An exposed β-strand poses two chemical problems for a binder: its backbone needs hydrogen-bond partners to replace water, and the side chains around it need a surface that matches their shape and polarity. The site on this target, a nitroreductase family deazaflavin-dependent oxidoreductase from Cellulomonas, set its strands among helices and loops, with a mixture of aliphatic, aromatic and charged groups.

Target sequence: MSPSPSSPPTGWRRWFYRAPLGLYRRGLGGMLGSGFVLLTHRGRVTGEPRQAVLEIVEREPTGALTVVAGFGPRTNWYLNVQAHPEVTTQVGKDERPARATVLGPDDAAERMVALAASRPRTARRIARSVGVPVPTGDGPMGSDQGWRAVGEQTLFVRFDPR

Starting minibinder, 80 residues: MLSLAEAARVFYDAKDFVKELMGFSDFKANRMEIEPASDDDPNLLRVKLYYSYDGGTPGSTTLLINLDDPKDIKVVLDED

This is the structural model for those sequences.
Amino acid sequence: MSPSPSSPPTGWRRWFYRAPLGLYRRGLGGMLGSGFVLLTHRGRVTGEPRQAVLEIVEREPTGALTVVAGFGPRTNWYLNVQAHPEVTTQVGKDERPARATVLGPDDAAERMVALAASRPRTARRIARSVGVPVPTGDGPMGSDQGWRAVGEQTLFVRFDPR
Amino acid sequence: MLSLAEAARVFYDAKDFVKELMGFSDFKANRMEIEPASDDDPNLLRVKLYYSYDGGTPGSTTLLINLDDPKDIKVVLDED
Repeated sequence: MSPSPSSPPTGWRRWFYRAPLGLYRRGLGGMLGSGFVLLTHRGRVTGEPRQAVLEIVEREPTGALTVVAGFGPRTNWYLNVQAHPEVTTQVGKDERPARATVLGPDDAAERMVALAASRPRTARRIARSVGVPVPTGDGPMGSDQGWRAVGEQTLFVRFDPR
Repeated sequence: MLSLAEAARVFYDAKDFVKELMGFSDFKANRMEIEPASDDDPNLLRVKLYYSYDGGTPGSTTLLINLDDPKDIKVVLDED
């Protein structure tokens, strides 16, 4: 049972003095890990630059990055990159202009099968987020159709360096 | 516009804050969206953190984070 948000509004300014500063001072807090991209995108109505931090599910030798819009098609960054696909990505020190492309269902299905083989914990997390049972089966051949079904329900976006 | 260092700090601070606030043991932050909370103060940010808990249950929480006082994190209770 999850607790409700805290009720008392007064005096909470001092509640969380815990150690993010300690981790930050060890030289990790100033940079995202190699598993995340800092995306700069433009508002589809305002044109104003916006930023998002997204988990990378695949990184190609060409520099292309693949992410998942796991919280559905109505998230702001997902809508914005479809309207304005020219974006900037940054992974570590590597900041590049890039172009966003939403993968079609066949490509997404193939991507999901490959992901299940190479990064099974990530694949299981994606299956749960899209509400599809985690595929099970004897041997690798028995699970591929299940993973294709997960992929068909998954919103993949690829950022290709320009 | 945040530098990578600022974005990383905000991301990790938001993750730790929400994890401690909610008490989840199986918590992983996946995404964060960042925008200014007002036109007048570029250091006050509205941050929507997306995460999973309890083996994959999705959630999101909106926070106000002040770059000048990063320990002063507030939850936005009314969703936009």

All structures and binding outcomes here were computed predictions, and none was measured in an experiment. A script chose the mutations, and each variant was compared with the parent sequence, meaning the best design up to that point.

## Variant 1: I34→V

Binder I34 lay in the first strand and had no assignable contacts, because the starting design could not be placed reliably on the target. With I34→V, the binder was predicted to bind less tightly. Its placement was also uncertain, so no contact explained the result, and isoleucine stayed.

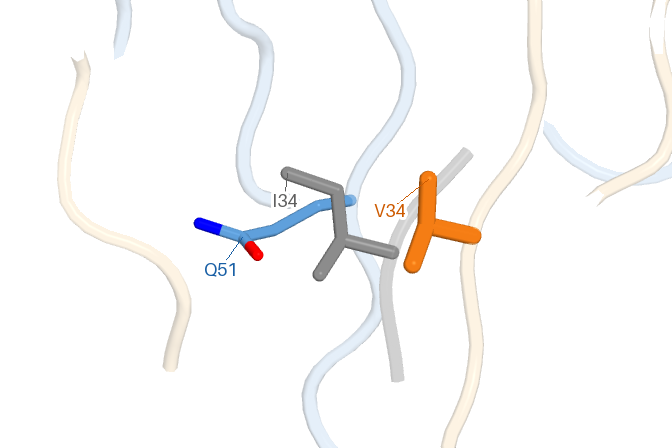
I34→V beside target Q51, with the old side chain in gray, the new one in orange and target residues in blue. Each close-up shows one of several predicted models, with close polar atoms joined by dashes; the text follows the consensus of the predictions, so the two can differ.

## Variant 2: M1→L

Binder M1, in the N-terminal loop, likewise had no known partners. With M1→L, the modelled hold on the target tightened, and this variant became the parent sequence. The binder now took a defined position, with L1 against target P49 and Q51. Leucine is branched and less flexible than methionine, and may have settled more readily against the proline ring.

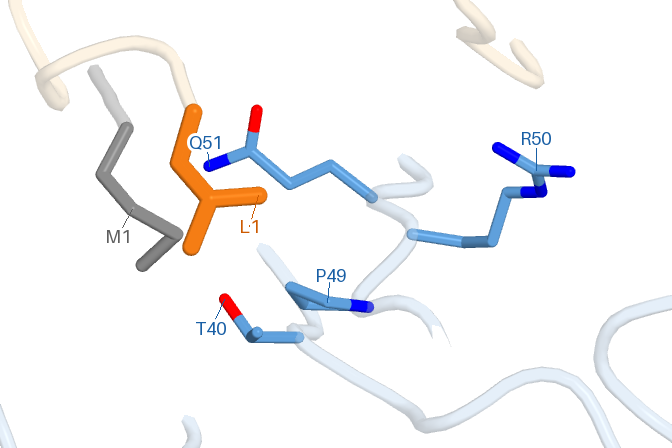
M1→L with target T40, P49, R50 and Q51.

## Variant 3: I34→V

In the new parent sequence, binder I34 rested against target Q51, and their backbones shared a hydrogen bond. For the I34→V variant, the predicted strength of binding shrank, and the mutation was dropped. The binder could no longer be placed with confidence. Valine is one carbon smaller, so it may have given that backbone pairing less support.

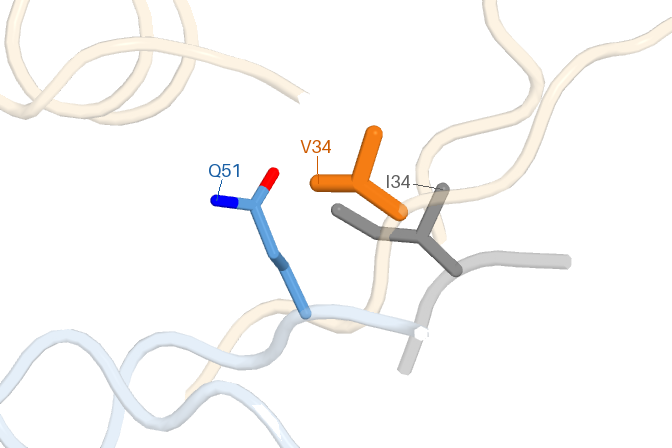
I34→V next to target Q51.

## Variant 4: L4→M

Binder L4, in the first helix, sat against target L32, L38, Q90 and G92. Under L4→M, the computed interface became stronger, and the mutation joined L1 in the parent sequence.

Methionine kept those partners and also reached target M31. The binder shifted, bringing its A8 onto target M31 and its P58 onto target F71, while its E35 lost packing against target R50. The longer nonpolar chain probably covered the patch more fully, although the shift may also have contributed.

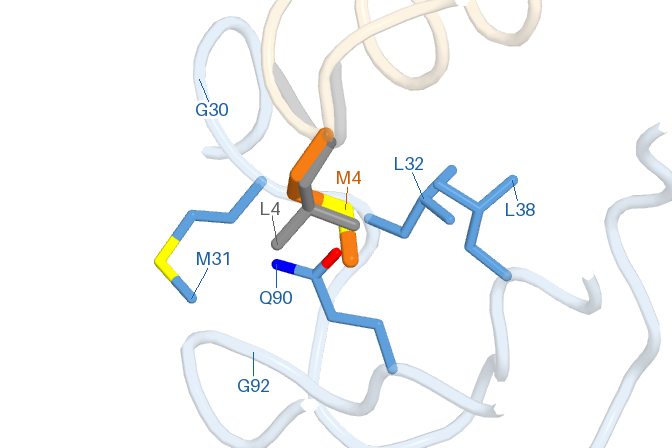
L4→M among target G30, M31, L32, L38, Q90 and G92.

## Variant 5: M4→L/K28→R/N30→Q

Binder M4 occupied the patch that included target M31. In the binder's first strand, K28 lay near the like charge of target R125, and N30 paired its backbone with that of target E55. When the binder took on M4→L/K28→R/N30→Q, its predicted engagement was impaired, and the set was discarded.

Binder L4 lost target M31. R28 formed a salt bridge with target E55 and lay against target R125, still beside a positive charge, while Q30 kept the backbone bond and added contact with target F71. Undoing the methionine may have outweighed these gains, but the three effects could not be separated.

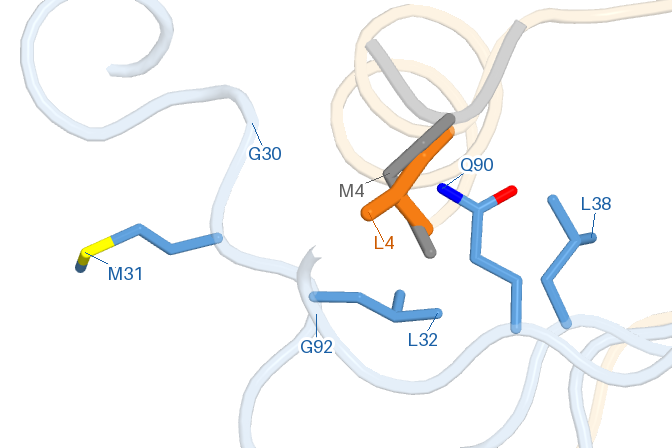
M4→L with target G30, M31, L32, L38, Q90 and G92.

## Variant 6: F11→S

Binder F11 projected from the first helix onto target L32, F36 and V53. With F11→S, the binder was predicted to bind far less tightly, so phenylalanine was retained. No reliable arrangement of the complex emerged. A small hydroxyl side chain presumably could not replace an aromatic ring in shielding this hydrophobic cluster from water.

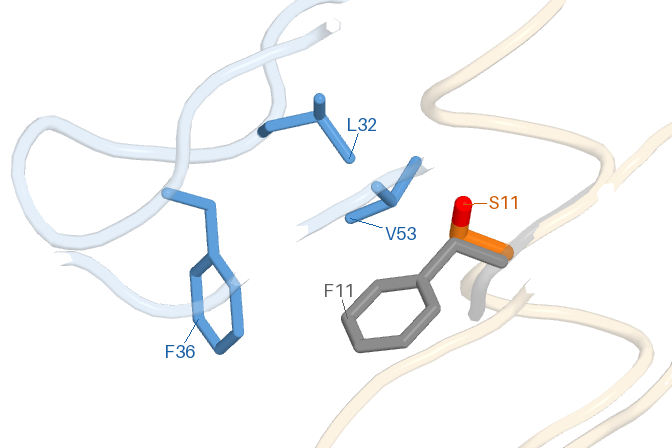
F11→S, with the variant laid onto the parent's pose, beside target L32, F36 and V53.

## Variant 7: I34→V

With M4 in the parent sequence, binder I34 still met target Q51 through both packing and a backbone hydrogen bond. With I34→V, the modelled hold loosened, and the parent sequence stood. The binder moved, keeping the hydrogen bond but losing the packing, which suggested that isoleucine's extra carbon supplied useful contact.

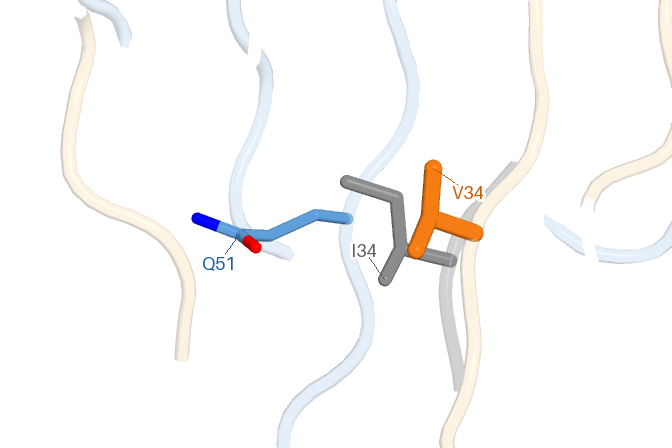
I34→V alongside target Q51.

## Variant 8: E33→D

Binder E33, in the first strand, hydrogen-bonded to the backbone of target N76 and W77 and leaned on W77. For the E33→D variant, the predicted strength of binding persisted at about the same level, and glutamate stayed.

The shorter aspartate only grazed target Q51, A52 and W77. As the binder shifted, its R31 lost a hydrogen bond to the target V68 backbone but came against target W77. Binder K28 gained a salt bridge with target E55, and the backbone of binder G55 bonded to target R128. These gains plausibly offset the losses.

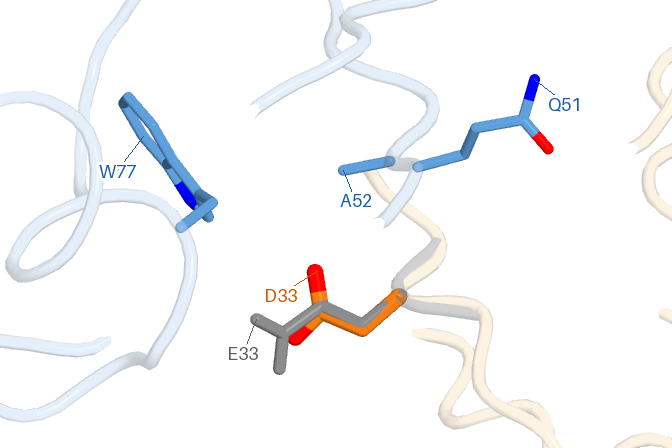
E33→D, with the old binder laid onto the new pose, near target Q51, A52 and W77.

## Variant 9: S3→I

Binder S3, in the loop before the first helix, only brushed target L38. Under S3→I, the computed interface became weaker, and the mutation was set aside. Isoleucine made no better contact, and the binder moved, breaking the bond from its R31 to the target V68 backbone. Serine often caps the start of a helix, so the cost may have been indirect.

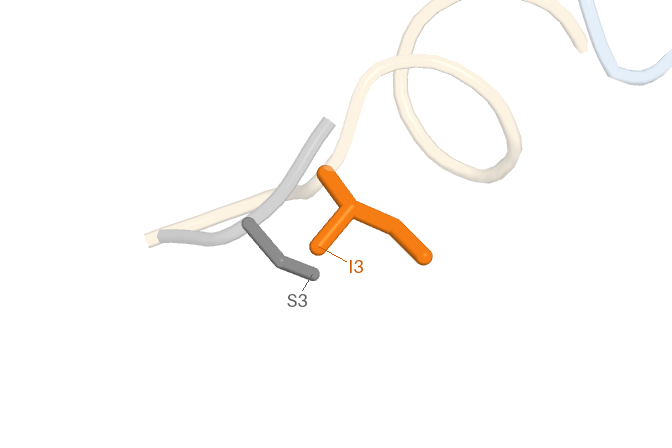
S3→I, with no target residue near enough to be drawn.

## Variant 10: L1→R

Binder L1 lay against target P49 and Q51. When the binder took on L1→R, its expected engagement was impaired, so leucine remained. In the shifted complex, arginine scarcely reached either residue. Its charged end probably favored water over a surface better suited to a compact nonpolar group.

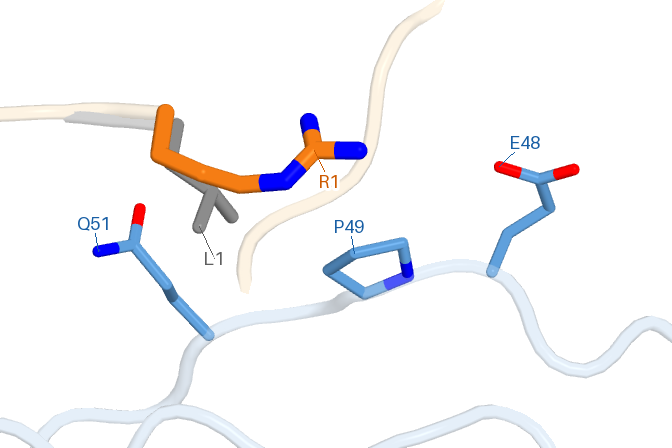
L1→R, with the old binder laid onto the new pose, near target E48, P49 and Q51.

## Variant 11: L2→R

Binder L2, in the N-terminal loop, hydrogen-bonded through its backbone to target Q51. With L2→R, the binder was predicted to bind much less tightly, and the variant was rejected. It had no dependable position on the target. The backbone contact alone did not explain this, though the leucine side chain may have helped to organize the binder's own N-terminus.

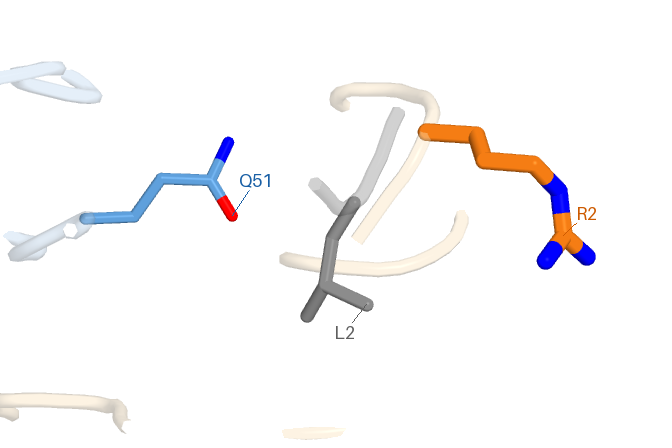
L2→R, with the variant laid onto the parent's pose, beside target Q51.

## Variant 12: L1→M/M4→L/P58→V

Binder L1 touched target P49 and Q51, M4 covered the patch around target M31 and L38, and P58, in the third strand, met target F71. With L1→M/M4→L/P58→V, the modelled hold loosened, and the parent sequence was kept.

In the repositioned binder, M1 spread over target T40, P49, R50 and Q51, L4 lost target M31, and V58 still met target F71. Binder L21 also reached target P9. Two previously favorable mutations had been reversed, which may explain why added contacts did not help, but the valine's share was unknown.

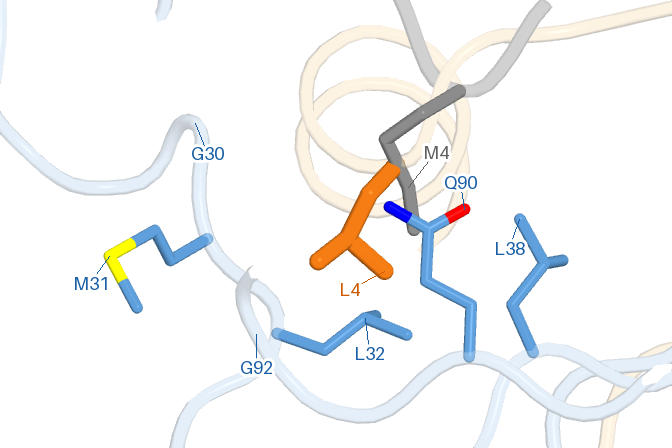
M4→L amid target G30, M31, L32, L38, Q90 and G92.

## Variant 13: M4→D/A7→M/M32→D

Binder M4 and its helical neighbor A7 both contacted target L38, while binder M32, in the first strand, met target V53 through backbone pairing and packing. For the M4→D/A7→M/M32→D variant, the predicted strength of binding shrank sharply, and none of the mutations was kept. The complex could not be modelled with confidence. Burying carboxylates against nonpolar residues is costly, and methionine may have crowded position 7, but no single cause was isolated.

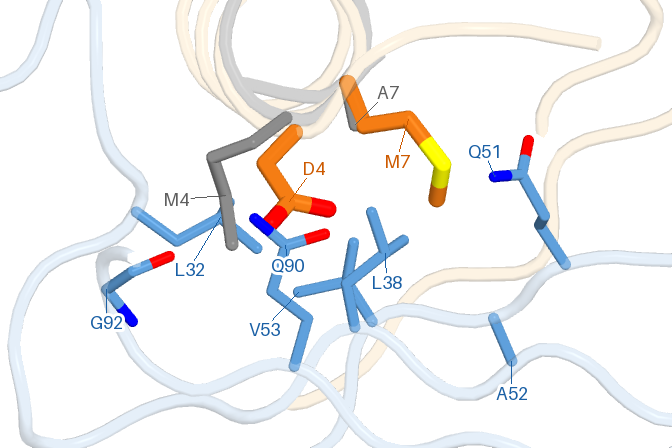
M4→D and A7→M, laid onto the parent's pose, with target L32, L38, Q51, A52, V53, Q90 and G92.

## Variant 14: M4→R

Binder M4 nestled among target M31, L32, L38, Q90 and G92. Under M4→R, the computed interface became far weaker, and methionine stayed. The binder lost its defined placement. Arginine is long and flexible too, so its charge was the likelier mismatch with this largely nonpolar patch.

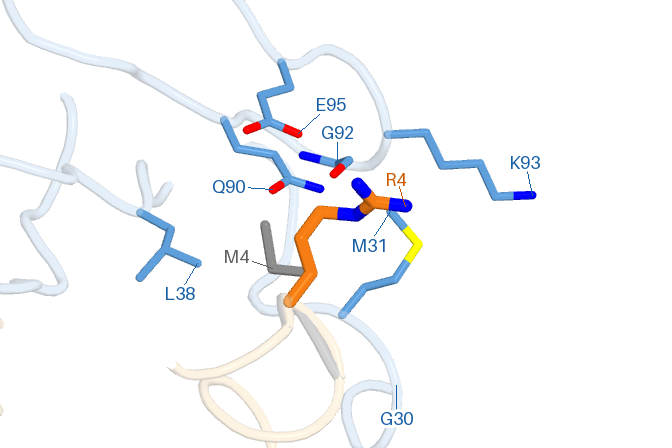
M4→R, laid onto the parent's pose, with target G30, M31, L38, Q90, G92, K93 and E95.

## Variant 15: M4→L/R31→E/S52→T

Binder M4 held the same patch. Binder R31, in the first strand, lay on target L54 and F71 and bonded to the target V68 backbone, while binder S52, in the second strand, had no steady partner. When the binder took on M4→L/R31→E/S52→T, its predicted engagement was greatly enhanced, and all three mutations were carried forward.

Binder L4 kept only target L38, Q90 and G92. E31 retained target L54 and F71 and hydrogen-bonded to target W77, and T52 reached target F71. The binder shifted, adding a salt bridge from its K28 to target E55 and contact between its N30 and target F71. Since leucine had earlier fared worse than methionine, the gain probably came from one or both strand mutations, though neither was tested alone.

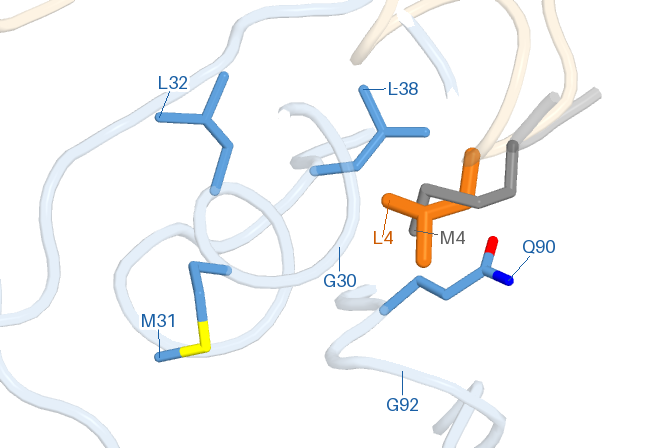
M4→L against target G30, M31, L32, L38, Q90 and G92.

## The resulting design

Variant 15 was the best design overall, with a confidently modelled interface and far better predicted binding than the start. Its net mutations were M1→L/R31→E/S52→T.

Final sequence: LLSLAEAARVFYDAKDFVKELMGFSDFKANEMEIEPASDDDPNLLRVKLYYTYDGGTPGSTTLLINLDDPKDIKVVLDED

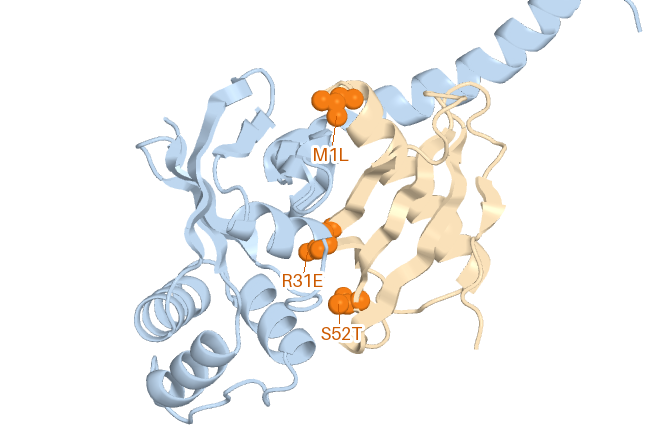
The whole final complex, with the target in pale blue, the binder in pale orange and side chains that differ from the start as orange spheres.

## What the target wanted

The predictions favored a binder strand whose positions 30, 32 and 34 paired with the backbone of target E55, V53 and Q51, with isoleucine preferred to valine at 34. Beside it they favored nonpolar side chains: leucine at 1 against target P49, methionine or leucine at 4 against target L38, and phenylalanine at 11 over target L32, F36 and V53.

The best design also surrounded target F71 with binder N30, E31, Y50, T52 and P58, directed binder E31 and E33 toward target W77, and bridged binder K28 and E35 to target E55 and R50. Most of these contacts were not tested individually, although position 33 tolerated aspartate.

The predictions disfavored arginine at binder positions 1, 2 and 4, isoleucine at 3, serine at 11, and the combination of aspartates at 4 and 32 with methionine at 7.